# Reading a nanobody interface, side chain by side chain

The target is a SnoaL-like domain-containing protein: MQQFRQAVEANDHDAMAATLAEDVVFSSPVAFKPYRGKELTAAILRAVTRVFEDLRYVKTVEDIGGRDHVLFFETRIDDVTVHGCDILHLNSDGLIDNFTVMVRPLSAAQALSKAMATEFAAEMGSMASEEKQDKQ

The starting nanobody, numbered sequentially along its chain, is: QVQLVESGGGLVQAGGSLRLSCAASGFFPDGLFEYWYRQAPGKEREWVAAILVEFDVIEYADSVKGRFTISRDNAKNTVYLQMNSLKPEDTAVYYCYVLWDSSYWGQGTQVTVSA

Co-folded model of the target and the binder:
Amino acid sequence: MQQFRQAVEANDHDAMAATLAEDVVFSSPVAFKPYRGKELTAAILRAVTRVFEDLRYVKTVEDIGGRDHVLFFETRIDDVTVHGCDILHLNSDGLIDNFTVMVRPLSAAQALSKAMATEFAAEMGSMASEEKQDKQ
Amino acid sequence: QVQLVESGGGLVQAGGSLRLSCAASGFFPDGLFEYWYRQAPGKEREWVAAILVEFDVIEYADSVKGRFTISRDNAKNTVYLQMNSLKPEDTAVYYCYVLWDSSYWGQGTQVTVSA
Repeated sequence: MQQFRQAVEANDHDAMAATLAEDVVFSSPVAFKPYRGKELTAAILRAVTRVFEDLRYVKTVEDIGGRDHVLFFETRIDDVTVHGCDILHLNSDGLIDNFTVMVRPLSAAQALSKAMATEFAAEMGSMASEEKQDKQ
Repeated sequence: QVQLVESGGGLVQAGGSLRLSCAASGFFPDGLFEYWYRQAPGKEREWVAAILVEFDVIEYADSVKGRFTISRDNAKNTVYLQMNSLKPEDTAVYYCYVLWDSSYWGQGTQVTVSA
């Protein structure tokens, strides 16, 4: 999935969102329940780009049919090293309709949980404020 | 079918205390991000406190650290915000927010802090 990887490496939030299907299902490494929808998933991705520092993709695995991709990354949250992967399934339009993230070790998941709690909150505050303005 | 009902708002003098409650129905405590937000007139809605039970994550906005405490009673499926040493700038509508399988907002409760 070169478009998604390129968007992440460029820190291009609009390009990242453009790779998502409207009905994408996102599975977070820190929450049991998957989330549904492009708007919520894009908000999560915007928040995580502010959390991850010095992100590098280090390995990519693709199935023979080219529908499933695993992008392995290494990154950092302050002084905590994070190893993880993005597991992406593409629909017939080439858009991501299933997006699962896993991270290791436990300290990385804990650091991510803490950092995302505040960064996602900021995204949701902004989205809630914009929605209210649009409905006036 | 998650419903969030806030309570505990009101008028209080500066230096006083209030405890807000957010009672939730129809959802489980696992995998939840639970927040208190506030919105003053003409301002953007801003988060003030966060709790993620599974990872013992509790976070506060800098403006309320040391004064506000978020907590959860799992048996009652209720999140609290204890607000101490209240200041006039804490005046706002306070909202409960839960992220579980989607976003859930409460209707808000007014907190007014008089000088």

All structures and outcomes here come from computational prediction, not from measurement.

## CDR3 and the neighbouring loops

The first trial is Tyr35→Met/Asp101→Glu. The binder's Tyr35, in CDR1, hydrogen-bonds to the backbone of target Ala117 and rests against Ala121, while Asp101, in CDR3, touches target Lys33. The variant ranks far lower than the starting design, which remains the incumbent. No reliable binding pose emerges. Methionine cannot reproduce the tyrosine's hydrogen bond, a plausible cost, but either substitution could be responsible.

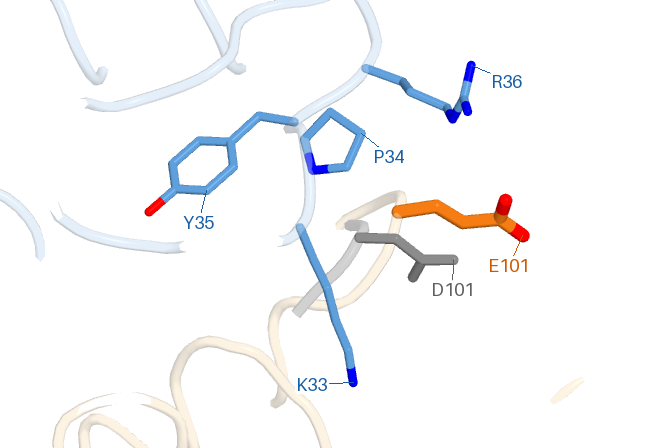
Asp101→Glu near target Lys33 and Arg36, with the old side chain in gray, the new one in orange and target residues in blue. Throughout, dashed lines are the polar contacts of just the one model drawn; the text follows the consensus of the predictions, so the two can differ.

Asp30→Glu/Ser103→Arg alters two peripheral residues: Asp30 has no consistent target contact, and Ser103 only grazes target Leu40 and Met124. This also ranks far worse, and the binder's placement becomes uncertain. A long, charged arginine may sit poorly beside those hydrophobic side chains.

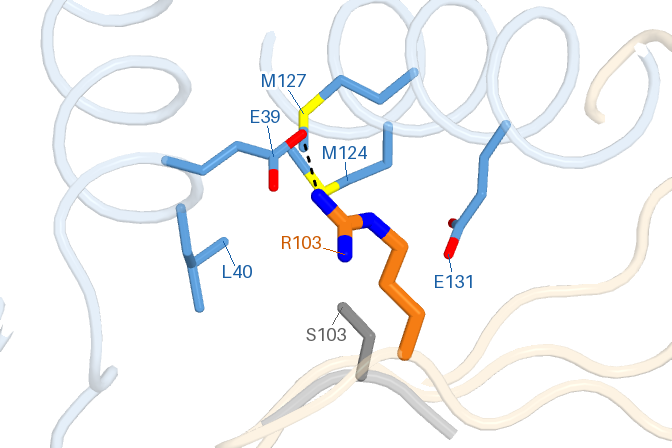
Ser103→Arg with target Glu39, Leu40, Met124 and Met127.

Next comes Glu59→Asp/Leu99→Val. Glu59, in CDR2, forms a salt bridge with target Lys114 and touches Thr118. Leu99, in CDR3, nestles against the target's Tyr35, Leu40 and Phe120. The pair ranks far lower, with no dependable pose. Both substitutions preserve chemistry while shortening the side chain, which suggests that reach matters at one or both sites.

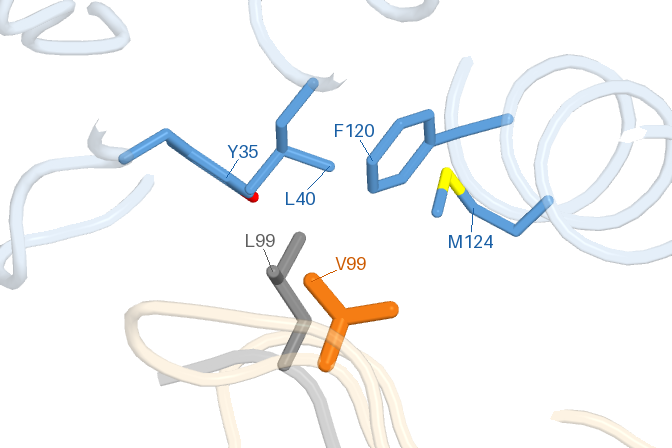
Leu99→Val among target Tyr35, Leu40 and Phe120.

Glu59→Asp/Asp101→Ser changes the acidic partners of target Lys114 and Lys33, respectively. The result ranks far worse than the incumbent. The predicted complex is too uncertain to read, but shortening one acid and removing the other could weaken the attraction to both lysines.

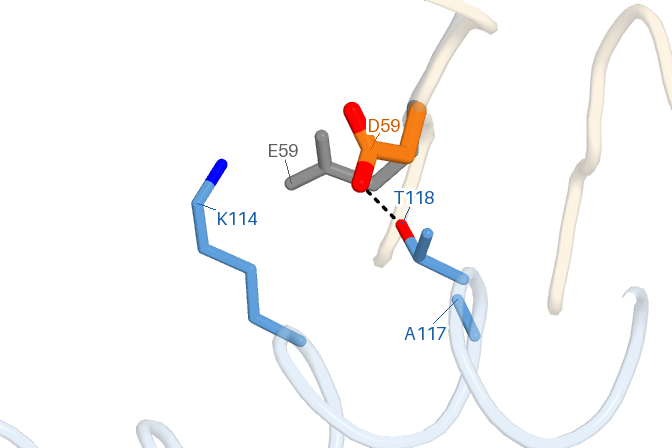
Glu59→Asp beside target Lys114, Ala117 and Thr118.

## CDR1 against the target's helix and loop

In Gly31→Gln/Tyr35→Met, a glycine with no regular contact gains a side chain, and the tyrosine bonded to target Ala117 is replaced. The design ranks far lower. Gln31 reaches target Phe32, Met35 lies against target Phe120 and Ala121, and the binder's Phe33 also meets Phe120. The hydrogen bond to Ala117 is gone, however, and the added packing apparently does not compensate.

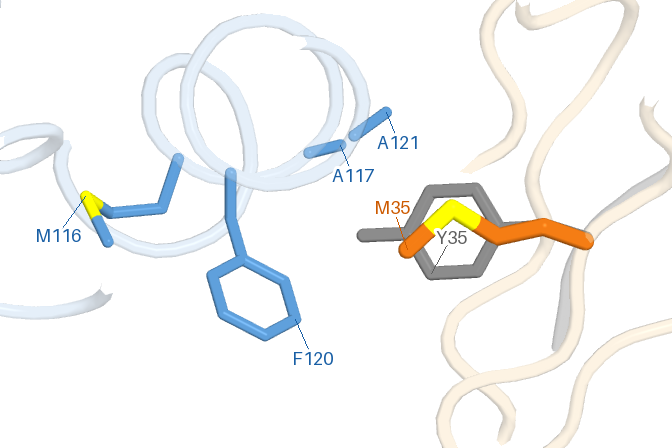
Tyr35→Met with target Ala117, Phe120 and Ala121.

Phe33→Gly/Phe55→Tyr changes two rings that lean on target Val30, with Phe55 also touching target Ser113. It ranks far worse. Tyr55 hydrogen-bonds to the backbone of target Val30 and Ala31, but Gly33 makes no lasting contact, and the binder's Tyr35 loses its bond to Ala117. The ring at position 33 may help hold CDR1 in place against the helix.

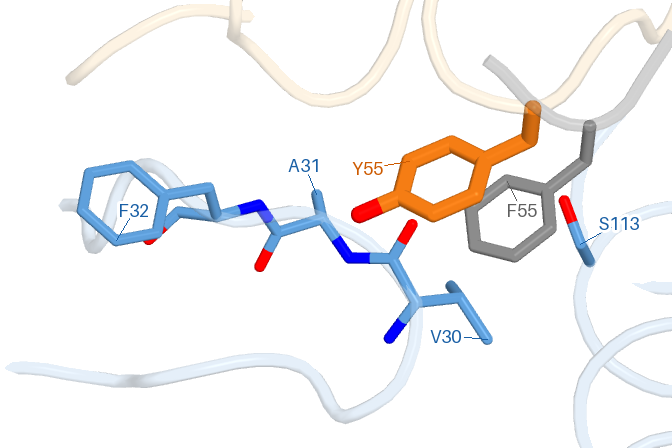
Phe55→Tyr near target Val30, Ala31 and Ser113.

Gly31→Tyr/Tyr35→Phe returns to the contact-free glycine and the tyrosine facing target Ala117 and Ala121. The variant ranks far lower and has no convincing pose. Phenylalanine keeps the ring but lacks the hydroxyl, again pointing to the hydrogen bond, although a bulky replacement for Gly31 could also distort the loop.

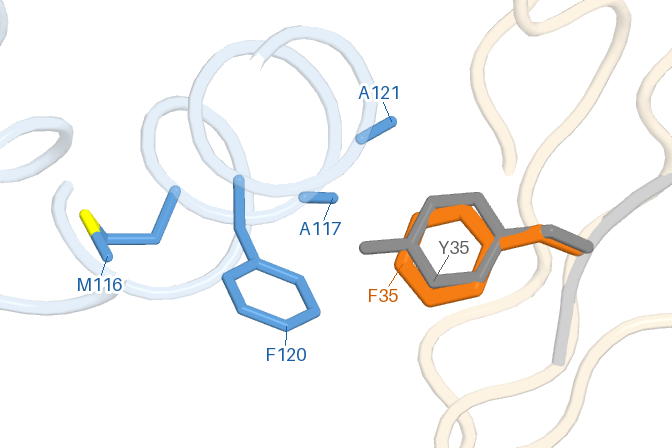
Tyr35→Phe, laid onto the earlier design's pose, with target Ala117, Phe120 and Ala121.

In Pro29→Phe/Phe33→Tyr, the old proline has no stable target contact and the old phenylalanine touches target Val30. This design ranks higher and becomes the incumbent, so both substitutions carry forward. Tyr33 sits against target Ser113 and Ala117 and hydrogen-bonds to the Ser113 backbone. That added anchor is the likeliest explanation, though Phe29, which finds no target partner, might contribute through loop shape.

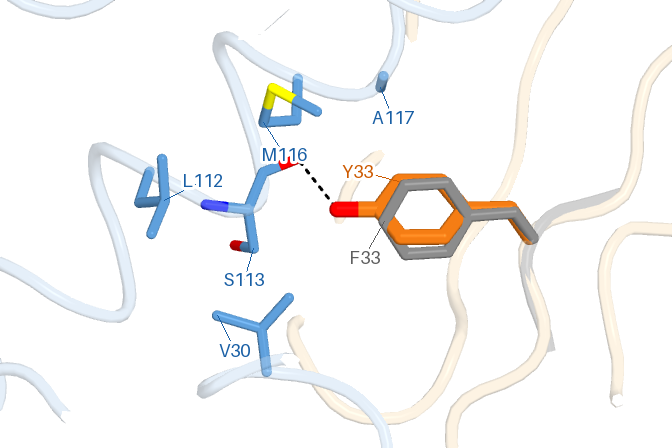
Phe33→Tyr with target Val30, Ser113 and Ala117.

## Along the helical face

Gly31→Met/Ala50→Met enlarges two small residues that just brush target Ala31 and Ala117, respectively. Against the new incumbent it ranks far worse, and the binder cannot be placed with confidence. There may be too little room for methionine at one or both sites, since light contact need not mean empty space.

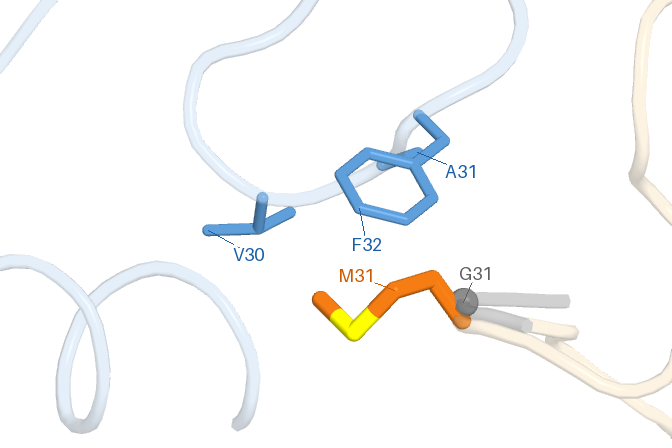
Gly31→Met beside target Val30, Ala31 and Phe32.

The next trial, Glu59→Gly/Tyr97→Phe, changes the salt-bridge partner of target Lys114 and a CDR3 ring lying on target Phe120 and Met124. It ranks far lower, leaving no trustworthy pose. Glycine cannot form the salt bridge, which seems a greater loss than the Tyr97 hydroxyl, but the effects cannot be separated.

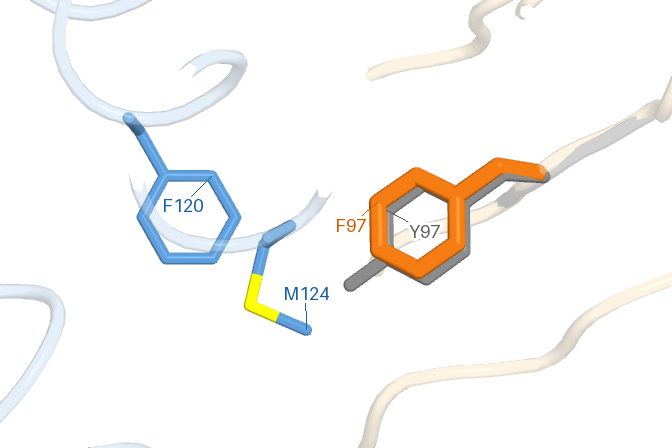
Tyr97→Phe with target Phe120 and Met124.

Tyr35→Lys/Glu59→Asp revisits two residues facing the helix. In the incumbent, Tyr35 bonds to target Ala117 and touches Phe120 and Ala121, while Glu59 pairs with target Lys114. The combination ranks far worse, and its binding mode is unresolved. Lysine would put a charge against a largely nonpolar patch, and aspartate may fall short of Lys114.

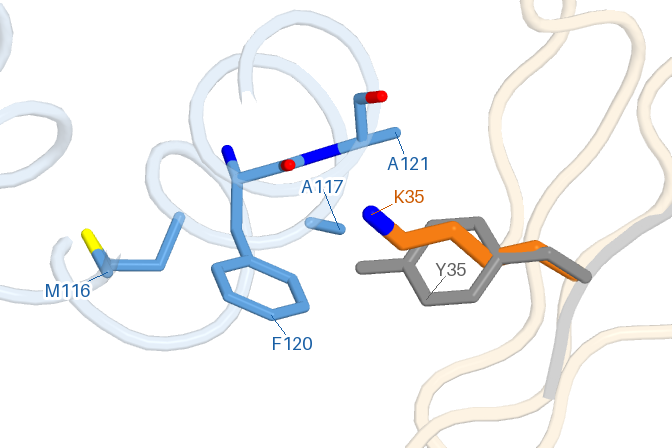
Tyr35→Lys, laid onto the earlier design's pose, near target Met116, Ala117, Phe120 and Ala121.

With Val57→Tyr/Ser103→Gln, the residues replaced are a valine tucked against target Ser113 and Lys114 and a serine skimming target Leu40 and Met124. The design ranks far lower. Gln103 now contacts Met124, and the binder's Leu52 reaches target Ala117, but Tyr57 retains only Lys114. Elsewhere in the binder, Glu59 loses its salt bridge and Tyr37 loses Met124. The large ring may be crowding the lysine away from its partner.

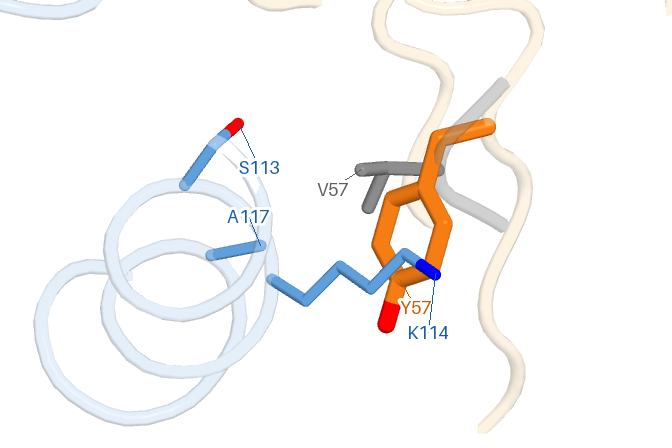
Val57→Tyr beside target Ser113, Lys114 and Ala117.

## The rim and CDR2

Leu32→Asn/Ser102→Glu acts at the rim, where Leu32 has no persistent contact and Ser102 lightly touches target Leu40. The pair ranks better, and both substitutions join the incumbent. Asn32 still has no regular partner and Glu102 still only grazes Leu40, so the contacts do not explain the gain.

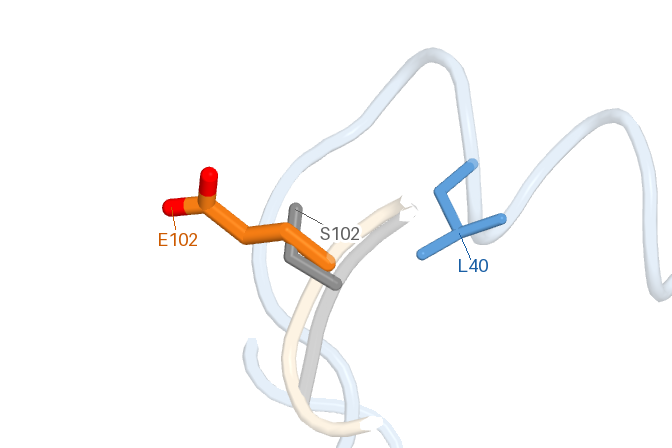
Ser102→Glu near target Leu40.

Tyr33→Leu/Val57→Thr replaces the tyrosine bonded to target Ser113 and the valine touching target Ser113 and Lys114. This ranks far worse. Neither new residue holds a steady contact. The binder's Leu52 and Glu54 pick up target Ala117 and Ala31, but its Tyr37 and Glu59 let go of target Met124 and Thr118. Leucine lacks both ring and hydroxyl, and threonine, though valine-sized, may be too polar for this spot.

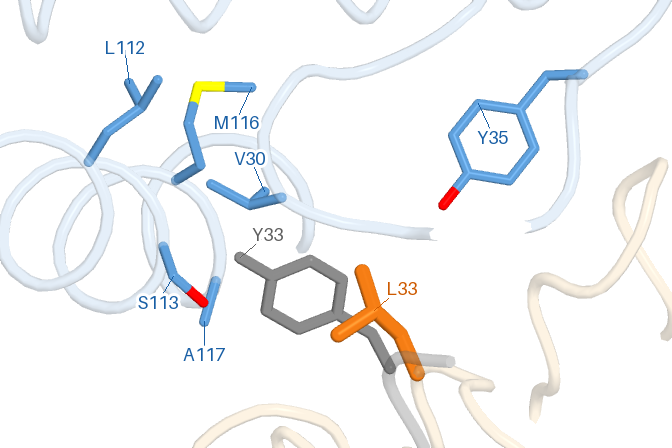
Tyr33→Leu with target Val30, Ser113 and Ala117.

In Phe55→Tyr/Leu99→Met, the old phenylalanine spans target Val30, Ala109, Gln110 and Ser113, and the leucine meets target Tyr35, Leu40 and Phe120. The variant ranks lower, though less steeply than the previous one. Both new residues keep those partners, while the binder's Tyr33 gains Val30 and its Trp105 loses target Met124. Such similar contacts offer no clear cause, though methionine's flexibility or a partly buried hydroxyl could carry a cost.

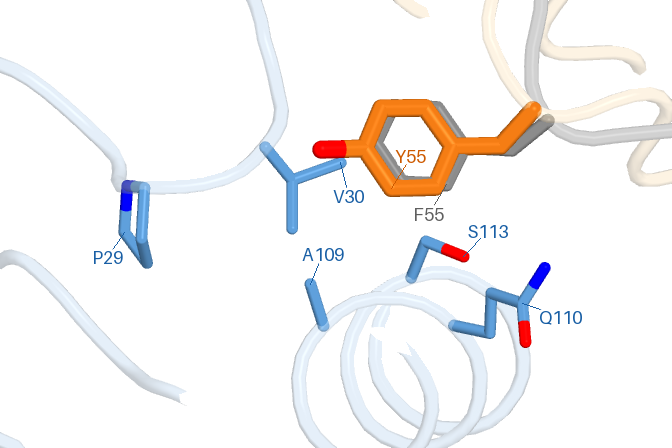
Phe55→Tyr among target Val30, Ala109, Gln110 and Ser113.

Glu54→Ile/Trp100→Tyr swaps a CDR2 acid with no consistent contact and a CDR3 ring resting on target Lys33. It ranks higher and takes over as the incumbent. Ile54 has no regular partner either, Tyr100 keeps Lys33, and the binder's Tyr33 gains target Val30. A smaller ring appears sufficient beside the lysine. The source of the gain is unclear, since the same Val30 contact appears in the preceding, lower-ranked trial.

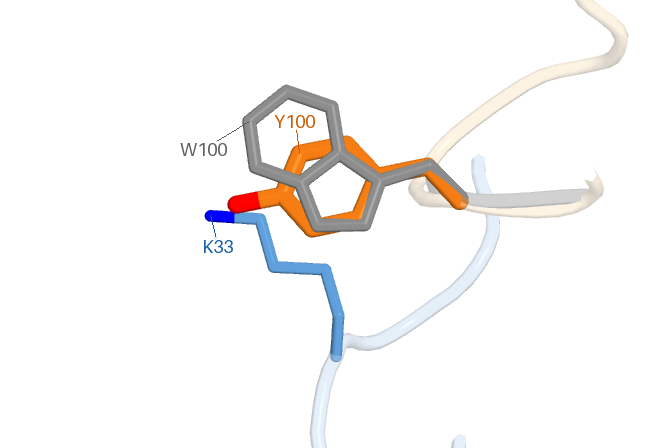
Trp100→Tyr beside target Lys33.

Leu52→Val/Val57→Tyr shrinks a leucine in faint contact with target Val30 and Ser113 and enlarges the valine against target Ser113 and Lys114. The result ranks far worse. Val52 only skims the helix, and Tyr57 again touches Lys114 without Ser113. The binder's Tyr33 and Phe55 both lose Val30, and Phe55 also loses target Ala109. Both Tyr57 variants disturb their neighbours' contacts, suggesting that the ring is too large here.

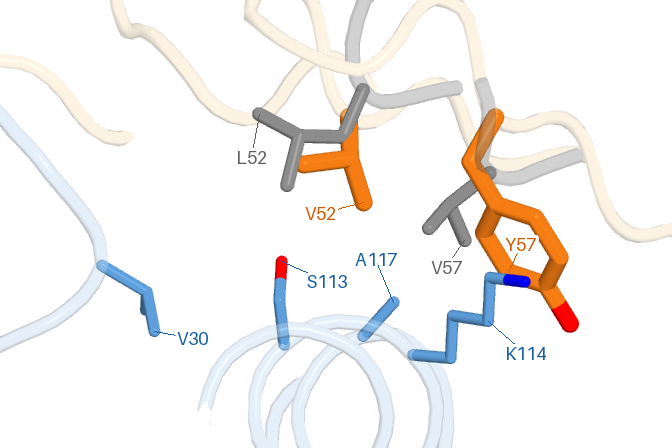
Leu52→Val/Val57→Tyr with target Val30, Ser113, Lys114 and Ala117.

## The whole interface

The best design carries Pro29→Phe/Leu32→Asn/Phe33→Tyr/Glu54→Ile/Trp100→Tyr/Ser102→Glu. It ranks far higher than the start, and its interface is predicted with confidence.

Its sequence is: QVQLVESGGGLVQAGGSLRLSCAASGFFFDGNYEYWYRQAPGKEREWVAAILVIFDVIEYADSVKGRFTISRDNAKNTVYLQMNSLKPEDTAVYYCYVLYDESYWGQGTQVTVSA

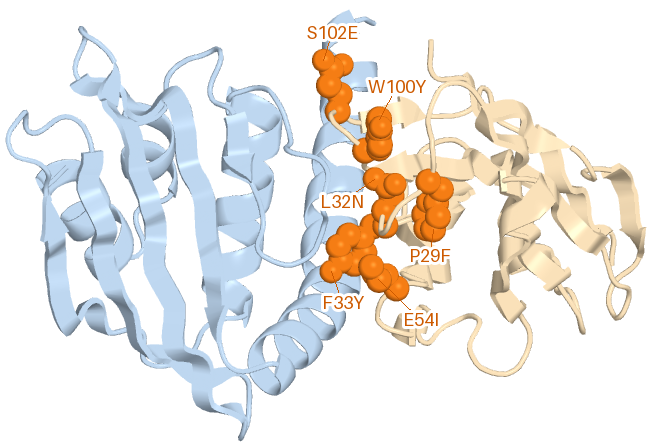
The final complex, with the target in pale blue, the binder in pale orange and side chains that differ from the start as orange spheres.

The predictions favor a row of binder tyrosines hydrogen-bonded to the target's helical backbone: Tyr33 to Ser113, Tyr35 to Ala117 and Tyr37 to Ala121. In CDR2, they favor phenylalanine at 55, a compact hydrophobic valine at 57 and a glutamate at 59 long enough to reach target Lys114.

In CDR3, the favored design covers the target's hydrophobic patch around Phe120 with Tyr97 and Leu99, and meets target Lys33 with an aromatic ring at 100 and aspartate at 101. The binder's framework residues Glu44, Arg45, Trp47 and Trp105 extend the modelled interface, though they, like Tyr37, are never varied.

Because the substitutions come in pairs, each positional preference is an inference. With that caution, the predictions favor keeping this core intact and varying peripheral positions such as 29, 32, 54 and 102. They argue against replacing the binder's Tyr35, removing the ring at 33, shortening Glu59, or adding bulk at 31, 57 or 103, even when the change brings new contacts.